Designing a nanobody against a PhoU domain-containing protein

The target is a bacterial PhoU domain-containing protein: MYHLLNELFEGVYQGLEMAVCAVRENNQTVAQEVVAMKEEVNRRTQAELERQSHSLAQGDGARLDVLNAEFELTDKLKRIYSLSKRIAKYWL

The starting nanobody, numbered sequentially rather than by an antibody scheme: QVQLAESGGGLVQPGGSLRLSCSASGGTDSITVMGWYRQAPGKQRELVASIGLRSSGFTNYADSVKGRFTISRDNVEKRVYLEMNNLKPEDTAVYYCNAIQDGKQYWGQGTQVTVSS

Predicted starting complex, target first:
Amino acid sequence: MYHLLNELFEGVYQGLEMAVCAVRENNQTVAQEVVAMKEEVNRRTQAELERQSHSLAQGDGARLDVLNAEFELTDKLKRIYSLSKRIAKYWL
Amino acid sequence: QVQLAESGGGLVQPGGSLRLSCSASGGTDSITVMGWYRQAPGKQRELVASIGLRSSGFTNYADSVKGRFTISRDNVEKRVYLEMNNLKPEDTAVYYCNAIQDGKQYWGQGTQVTVSS
């Protein structure tokens, strides 16, 4: 089960949706909420990276190509949140 | 179009509790966030609490209500609740349900909460 990666995805999805809302509605409060998600997104990113590291060290059934794909997805999700935050900050 | 209906407001004494409810209808498939804002006379509308409706969504609270208010959800019914405990006169306001769908905000009609001796 991809529990931690899914948690990161869902948080980033929420942040992106809210950033779009802040732009469309010119809503400073929603923009502030997006920026406030930074620490939780960082926590979820770190938790997933730690899971990936443990999976690599264990070698138990984990394929390197799967772990590489999970690392790339994690990185791109972090980048999406970073963009969402930049968009929100523009409207603050 | 999303429609929001609030209930549960009222008059309570300081230290009391209330539970607000909000239901969403009218094309709710892509609602991603629901929450509560409040507006006291002469003040700007402020966030009280919000909750992501997708799994593992973030919950956010205003600093002034942390530890006293709890937001929760029922995703099957597209309903959110605000449990307000240890209410203070400063919590007196019209409370509005809010939803974000496809980058747009939707608002309920508001329900009055009054905390007074």

Every structure here, and every gain, loss or unchanged outcome, is a computed estimate rather than a measurement.

Trial 1. What does p.Ser50Thr + p.Arg54Val do to the nanobody's CDR2 loop?

Result: The pair is expected to reduce affinity greatly. In the starting design, Ser50 hydrogen-bonds to the target's Glu33, while Arg54 lies against its Glu10 and Tyr13 and forms a salt bridge with Glu10. The variant cannot be placed reliably on the target. Valine cannot make that salt bridge, but either mutation could be responsible.

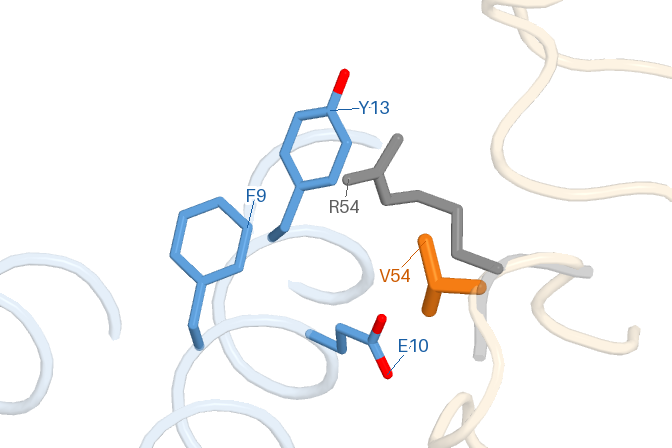
The p.Arg54Val site near target Phe9, Glu10 and Tyr13, with the old side chain gray, the new one orange and target residues blue. These views use one predicted model apiece and draw its polar contacts as dashes; a bond that most other predictions lack is treated as absent in the text.

Trial 2. How does p.Gly103Glu, in CDR3, compare with the running best, still the starting design?

Result: Predicted affinity is about the same. Gly103 hydrogen-bonds through the backbone to the target's Glu17. Glutamate keeps that bond and adds contact with Glu17, Val20, Cys21 and Arg24, but its negative charge sits near Glu17, perhaps offsetting the extra packing.

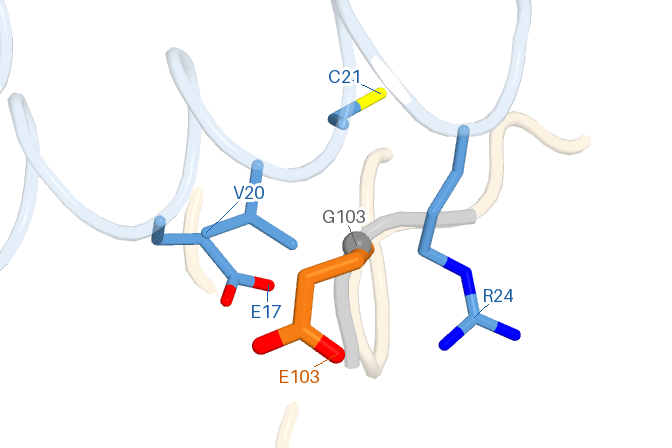
The p.Gly103Glu site with target Glu17, Val20, Cys21 and Arg24.

Trial 3. What about the opposite charge, p.Gly103Lys?

Result: This too is expected to be neutral. Lysine forms a salt bridge with the target's Glu17, makes backbone hydrogen bonds to Glu17 and Arg24, and rests against Val20 and Arg24. Meanwhile the nanobody's Ile100 loses contact with Glu17. With both charges tolerated, charge at 103 seems to matter little.

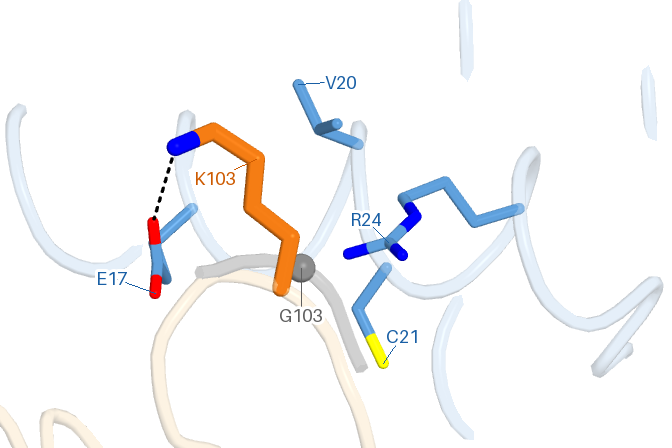
The p.Gly103Lys site with target Glu17, Val20, Cys21 and Arg24.

Trial 4. Back in CDR2, what happens with p.Ser56Asp + p.Phe58Asn?

Result: The combination is expected to hurt, and it yields no dependable bound structure. Ser56 touches the target's Glu7 and Glu10 and has a backbone hydrogen bond to Arg44. Phe58 lies against Met37 and Glu40, with a backbone bond to Gln14. An acid beside glutamates could be costly, as could losing the nonpolar ring, and this trial cannot separate the two.

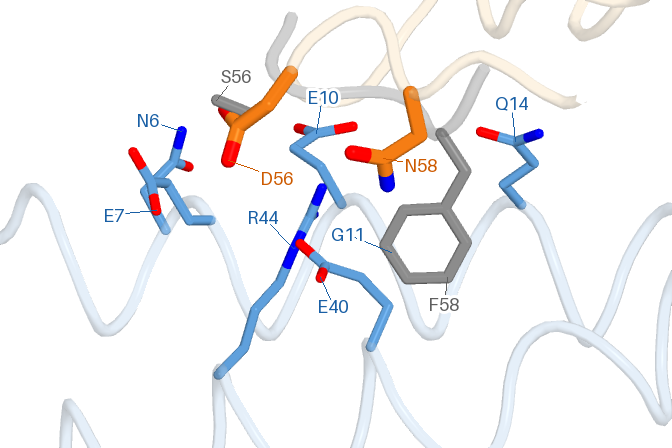
The p.Ser56Asp + p.Phe58Asn variant laid onto the earlier design's pose, near target Glu7, Glu10, Gln14, Glu40 and Arg44.

Trial 5. How does p.Ser56Leu fare?

Result: Leucine is expected to reduce affinity. Where serine sat against the target's Glu7 and Glu10, the variant's placement is too uncertain to read contacts from. A purely hydrocarbon side chain may be a poor neighbor for these charged groups, which favor water or polar partners.

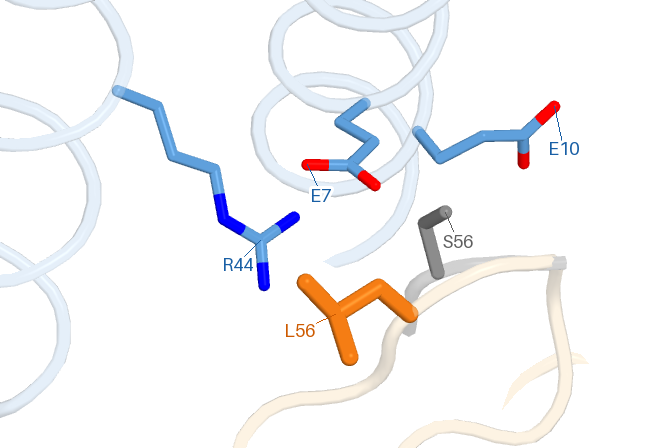
The p.Ser56Leu site with target Glu7, Glu10 and Arg44.

Trial 6. What is the effect of p.Ser55Asn + p.Ser56Lys?

Result: Little change in affinity is predicted. Asn55, like the serine before it, only grazes the target's Asn6 and Glu10. Lys56 keeps the contact with Glu7 and the backbone bond to Arg44 but loses the contact with Glu10. It forms no salt bridge, despite the acids nearby. The running best stays as it is.

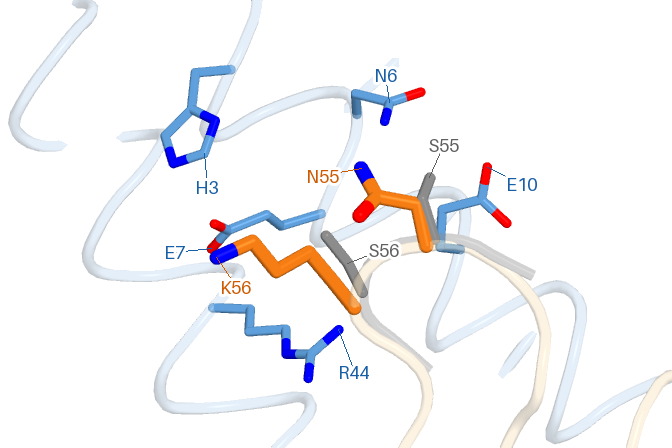
The p.Ser55Asn + p.Ser56Lys sites with target Asn6, Glu7, Glu10 and Arg44.

Trial 7. In CDR3, what does p.Ile100Arg do?

Result: It is expected to hurt badly. Ile100 nestles against the target's Glu17 and Cys21, whereas the arginine variant has no trustworthy docked position. Although arginine could in principle pair with Glu17, a long, charged side chain probably fits poorly in the space isoleucine fills.

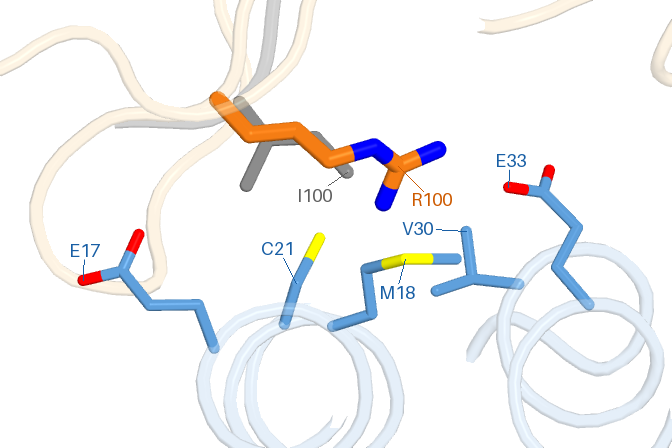
The p.Ile100Arg site with target Glu17, Met18, Cys21, Val30 and Glu33.

Trial 8. And p.Ile100Pro?

Result: Proline is also expected to reduce affinity greatly. The model no longer settles on a clear complex, so the fate of the contacts with the target's Glu17 and Cys21 is unknown. Proline restricts the backbone and lacks an amide hydrogen, which may disturb the shape of CDR3.

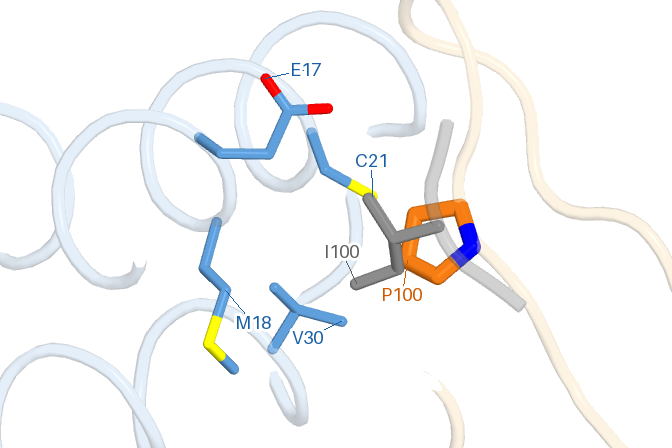
The p.Ile100Pro variant laid onto the earlier design's pose, near target Glu17, Met18, Cys21 and Val30.

Trial 9. Does p.Asp102Glu make a difference?

Result: Affinity is expected to stay much the same. Asp102 has a backbone hydrogen bond to the target's Glu17, but also puts a negative charge near it. Glutamate avoids that close approach and adds a backbone bond to Arg24, while the nanobody's Ile100 loses contact with Glu17. These shifts may cancel.

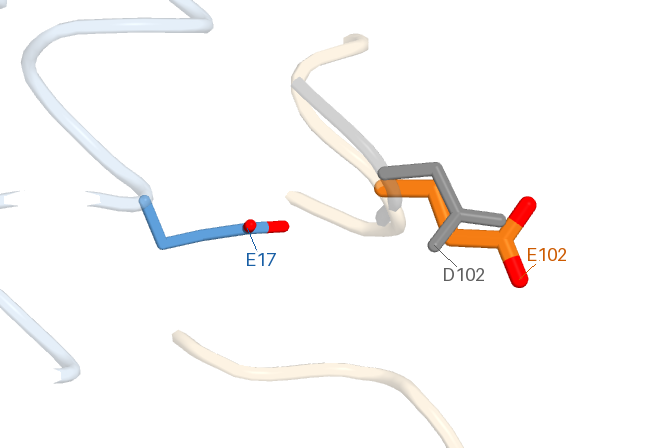
The p.Asp102Glu site with target Glu17.

Trial 10. What follows from p.Phe58Pro in CDR2?

Result: This mutation is expected to hurt, and the bound arrangement becomes uncertain. Phe58 offers both a side chain against the target's Met37 and Glu40 and a backbone bond to Gln14. Proline has less reach and may distort the backbone that makes this bond.

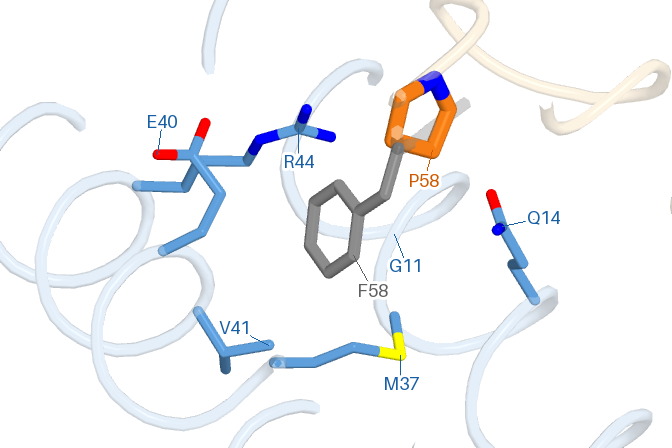
The p.Phe58Pro variant laid onto the earlier design's pose, near target Gln14, Met37, Glu40 and Arg44.

Trial 11. How is p.Ile100Val received?

Result: No appreciable change in affinity is expected. Valine preserves isoleucine's contacts with the target's Glu17 and Cys21 and also touches Met18. Both side chains are nonpolar and branch close to the backbone, so they plausibly fill the site in similar ways. Ile100 stays.

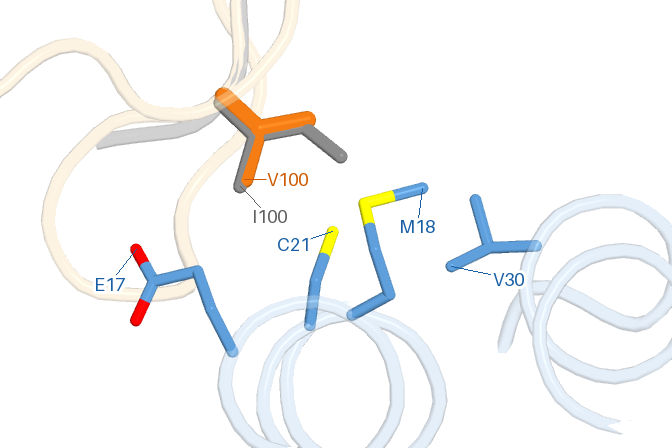
The p.Ile100Val site with target Glu17, Met18, Cys21 and Val30.

Trial 12. What about p.Ile100Phe?

Result: The aromatic ring is expected to reduce affinity. No convincing complex emerges to replace isoleucine's fit against the target's Glu17 and Cys21. Taken with arginine, proline and valine, this suggests that being nonpolar is not enough: position 100 seems to need a compact, branched side chain.

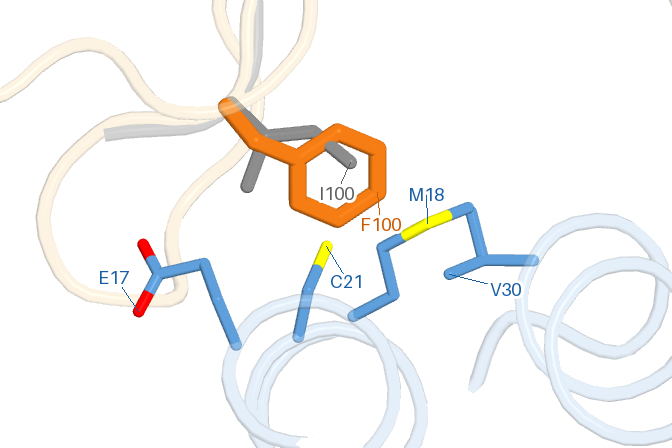
The p.Ile100Phe variant laid onto the earlier design's pose, near target Glu17, Met18, Cys21 and Val30.

Trial 13. What does p.Ser56His do in CDR2?

Result: Histidine is expected to enhance affinity, and this design becomes the running best. It keeps serine's contact with the target's Glu7 and the backbone bond to Arg44, while losing the contact with Glu10. Lysine showed the same pattern in a neutral pair, so the contacts do not explain the gain. A polar ring may suit this acidic patch.

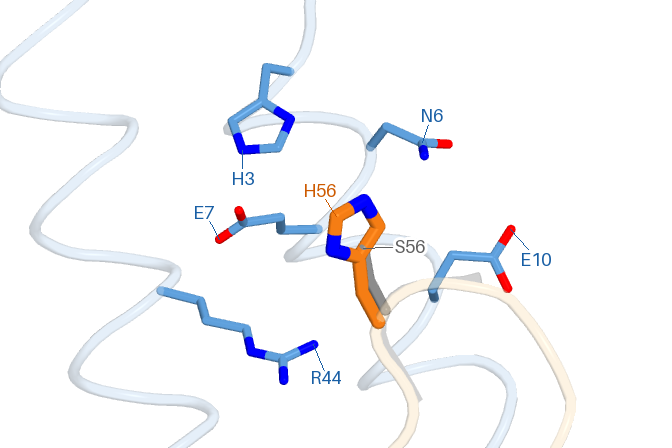
The p.Ser56His site with target Glu7, Glu10 and Arg44.

Trial 14. With His56 in place, what comes of p.Asp102Tyr + p.Gly103Asn?

Result: The pair is expected to leave affinity essentially unchanged and is not carried forward. In the running best, Asp102 has backbone bonds to the target's Glu17 and Arg24. Tyrosine keeps these and removes the negative charge near Glu17. Asn103 retains glycine's backbone bond to Glu17, adds a side-chain bond to it, and touches Val20 and Cys21. These favorable-looking changes bring no clear predicted benefit.

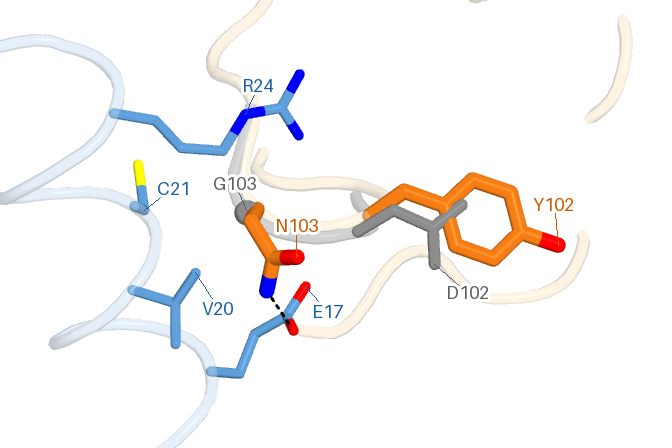
The p.Asp102Tyr + p.Gly103Asn sites with target Glu17, Val20, Cys21 and Arg24.

Trial 15. How does p.Gly103Tyr + p.Gln105Arg compare with the running best?

Result: Together they are expected to hurt. Tyr103 leans on the target's Glu17 and Val20 but loses the backbone bond to Glu17, as does its neighbor Asp102. Arg105 keeps glutamine's backbone bond to Glu25, but trades packing against Cys21 and Glu25 and a hydrogen bond to Asn27 for contact with Val30 and a salt bridge with Glu33.

Elsewhere, the nanobody's Thr32 leaves the target's Tyr13, and Thr32 and Tyr37 gain hydrogen bonds to Glu17 and Glu33, respectively. The lost CDR3 bonds may outweigh these additions, though neither mutation can be singled out.

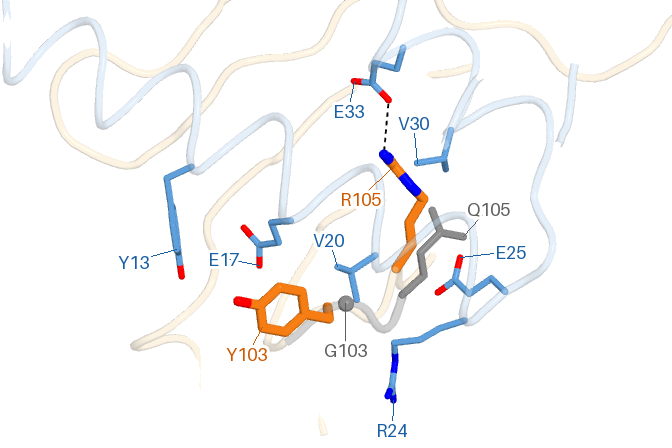
The p.Gly103Tyr + p.Gln105Arg sites with target Glu17, Val20, Glu25, Val30 and Glu33.

Trial 16. What happens with p.Arg54Trp in CDR2?

Result: Tryptophan is expected to reduce affinity sharply. It still lies against the target's Glu10 and Tyr13 and now reaches Phe9, while the nanobody's Ser55 gains a hydrogen bond to Glu10. The salt bridge with Glu10, however, is gone. Extra aromatic contact apparently cannot replace that charge pairing, a reading that also fits the earlier variant containing Val54.

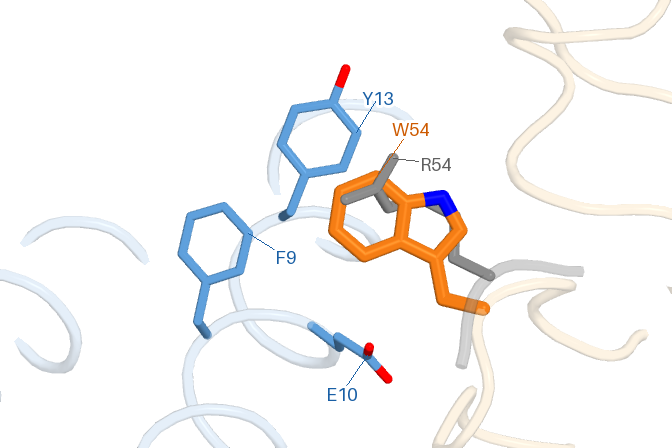
The p.Arg54Trp site with target Phe9, Glu10 and Tyr13.

Trial 17. What does p.Asp102Tyr do on its own?

Result: It is expected to help, and Tyr102 joins His56 in the running best. The backbone bonds to the target's Glu17 and Arg24 persist, although the nanobody's Thr32 loses contact with Tyr13. Removing the negative charge beside Glu17 may contribute, since glutamate, another acid, gave no gain. That explanation is incomplete, because the same tyrosine was neutral when paired with Asn103.

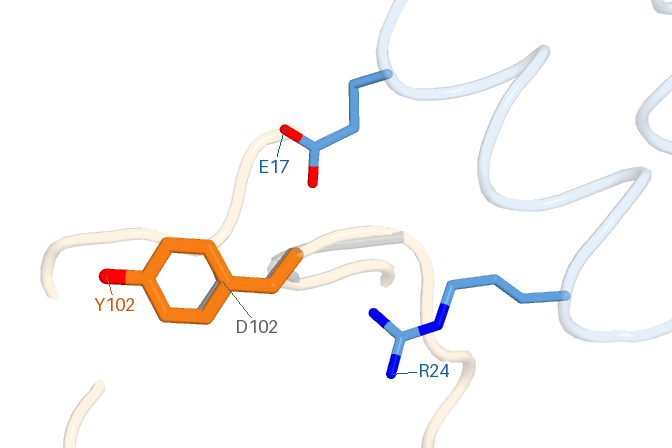
The p.Asp102Tyr site with target Glu17 and Arg24.

Trial 18. On this background, what is the effect of p.Phe58Ile + p.Gly103Asn?

Result: The pair is expected to enhance affinity, and both mutations enter the running best. Phe58 had been touching the target's Gly11, Met37, Glu40, Val41 and Arg44. Isoleucine keeps all but Val41, along with the backbone bond to Gln14. Asn103 preserves the backbone bond to Glu17 and adds contact with Val20 and Cys21.

The nanobody's Thr32 also regains the target's Tyr13, and His56 now touches Glu10. The interface may be settling more snugly, but neither mutation was tested alone, so the credit belongs to the pair.

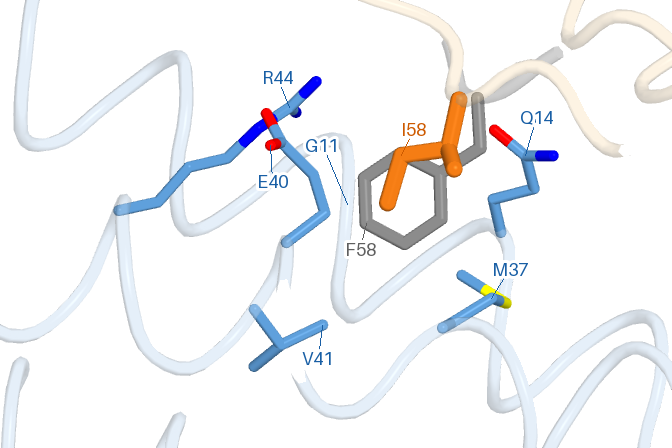
The p.Phe58Ile site with target Gly11, Gln14, Met37, Glu40, Val41 and Arg44.

Trial 19. Does p.Lys104Arg, in CDR3, change anything?

Result: It is expected to neither help nor hurt, and Lys104 stays. Lysine only brushes the target's Cys21, Arg24 and Glu25. Arginine makes fuller contact with Arg24 but brings like charges together, and the nanobody's Thr32 loses contact with Tyr13. Repulsion may offset the added packing.

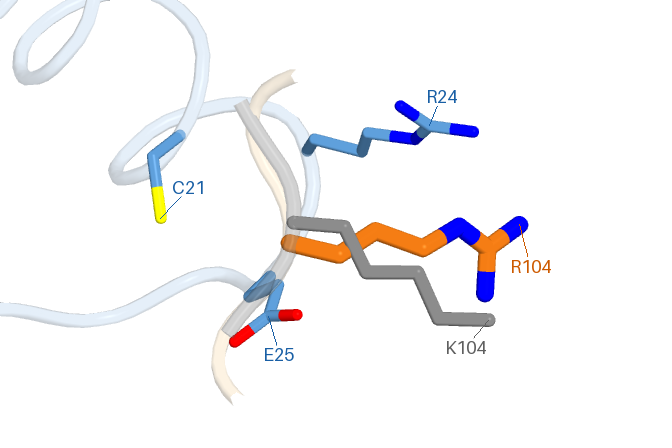
The p.Lys104Arg site with target Cys21, Arg24 and Glu25.

The best design overall carries p.Ser56His + p.Phe58Ile + p.Asp102Tyr + p.Gly103Asn. It is expected to enhance affinity greatly over the starting nanobody, and its interface is modelled with confidence.

Its sequence is: QVQLAESGGGLVQPGGSLRLSCSASGGTDSITVMGWYRQAPGKQRELVASIGLRSHGITNYADSVKGRFTISRDNVEKRVYLEMNNLKPEDTAVYYCNAIQYNKQYWGQGTQVTVSS

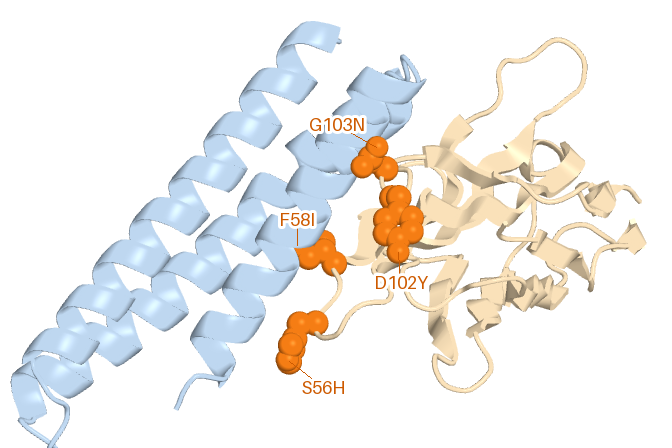
The final complex, with the target pale blue, the nanobody pale orange and the side chains that differ from the start as orange spheres.

So what does this target want from a binder? On its largely helical, glutamate-rich face, the predictions favor arginine at nanobody position 54, paired with the target's Glu10, and a compact, branched nonpolar residue at 100, isoleucine or valine, against Glu17 and Cys21. They favor histidine at 56 beside the target's Glu7, and a nonpolar side chain at 58 against Met37, with the backbone bond to Gln14 intact. Isoleucine serves there in combination with Asn103.

In CDR3, the predictions favor tyrosine over an acid at 102 and backbone bonds from 102 and 103 to the target's Glu17. Position 103 tolerates varied polar side chains, and 104 takes lysine or arginine. The final interface also retains Thr32 and Val33 against the target's Gln14, Tyr37, Leu47 and Ser50 around its Glu33, and Gln105 bonded to its Glu25 and Asn27, though none of these nanobody residues was mutated alone.

The predictions argue against giving up Arg54, placing leucine at 56, proline at 58 or 100, or arginine or phenylalanine at 100. They also disfavor the pairs Asp56 with Asn58 and Tyr103 with Arg105. A new salt bridge or extra contact does not by itself raise predicted affinity, particularly when an existing interaction is lost in exchange.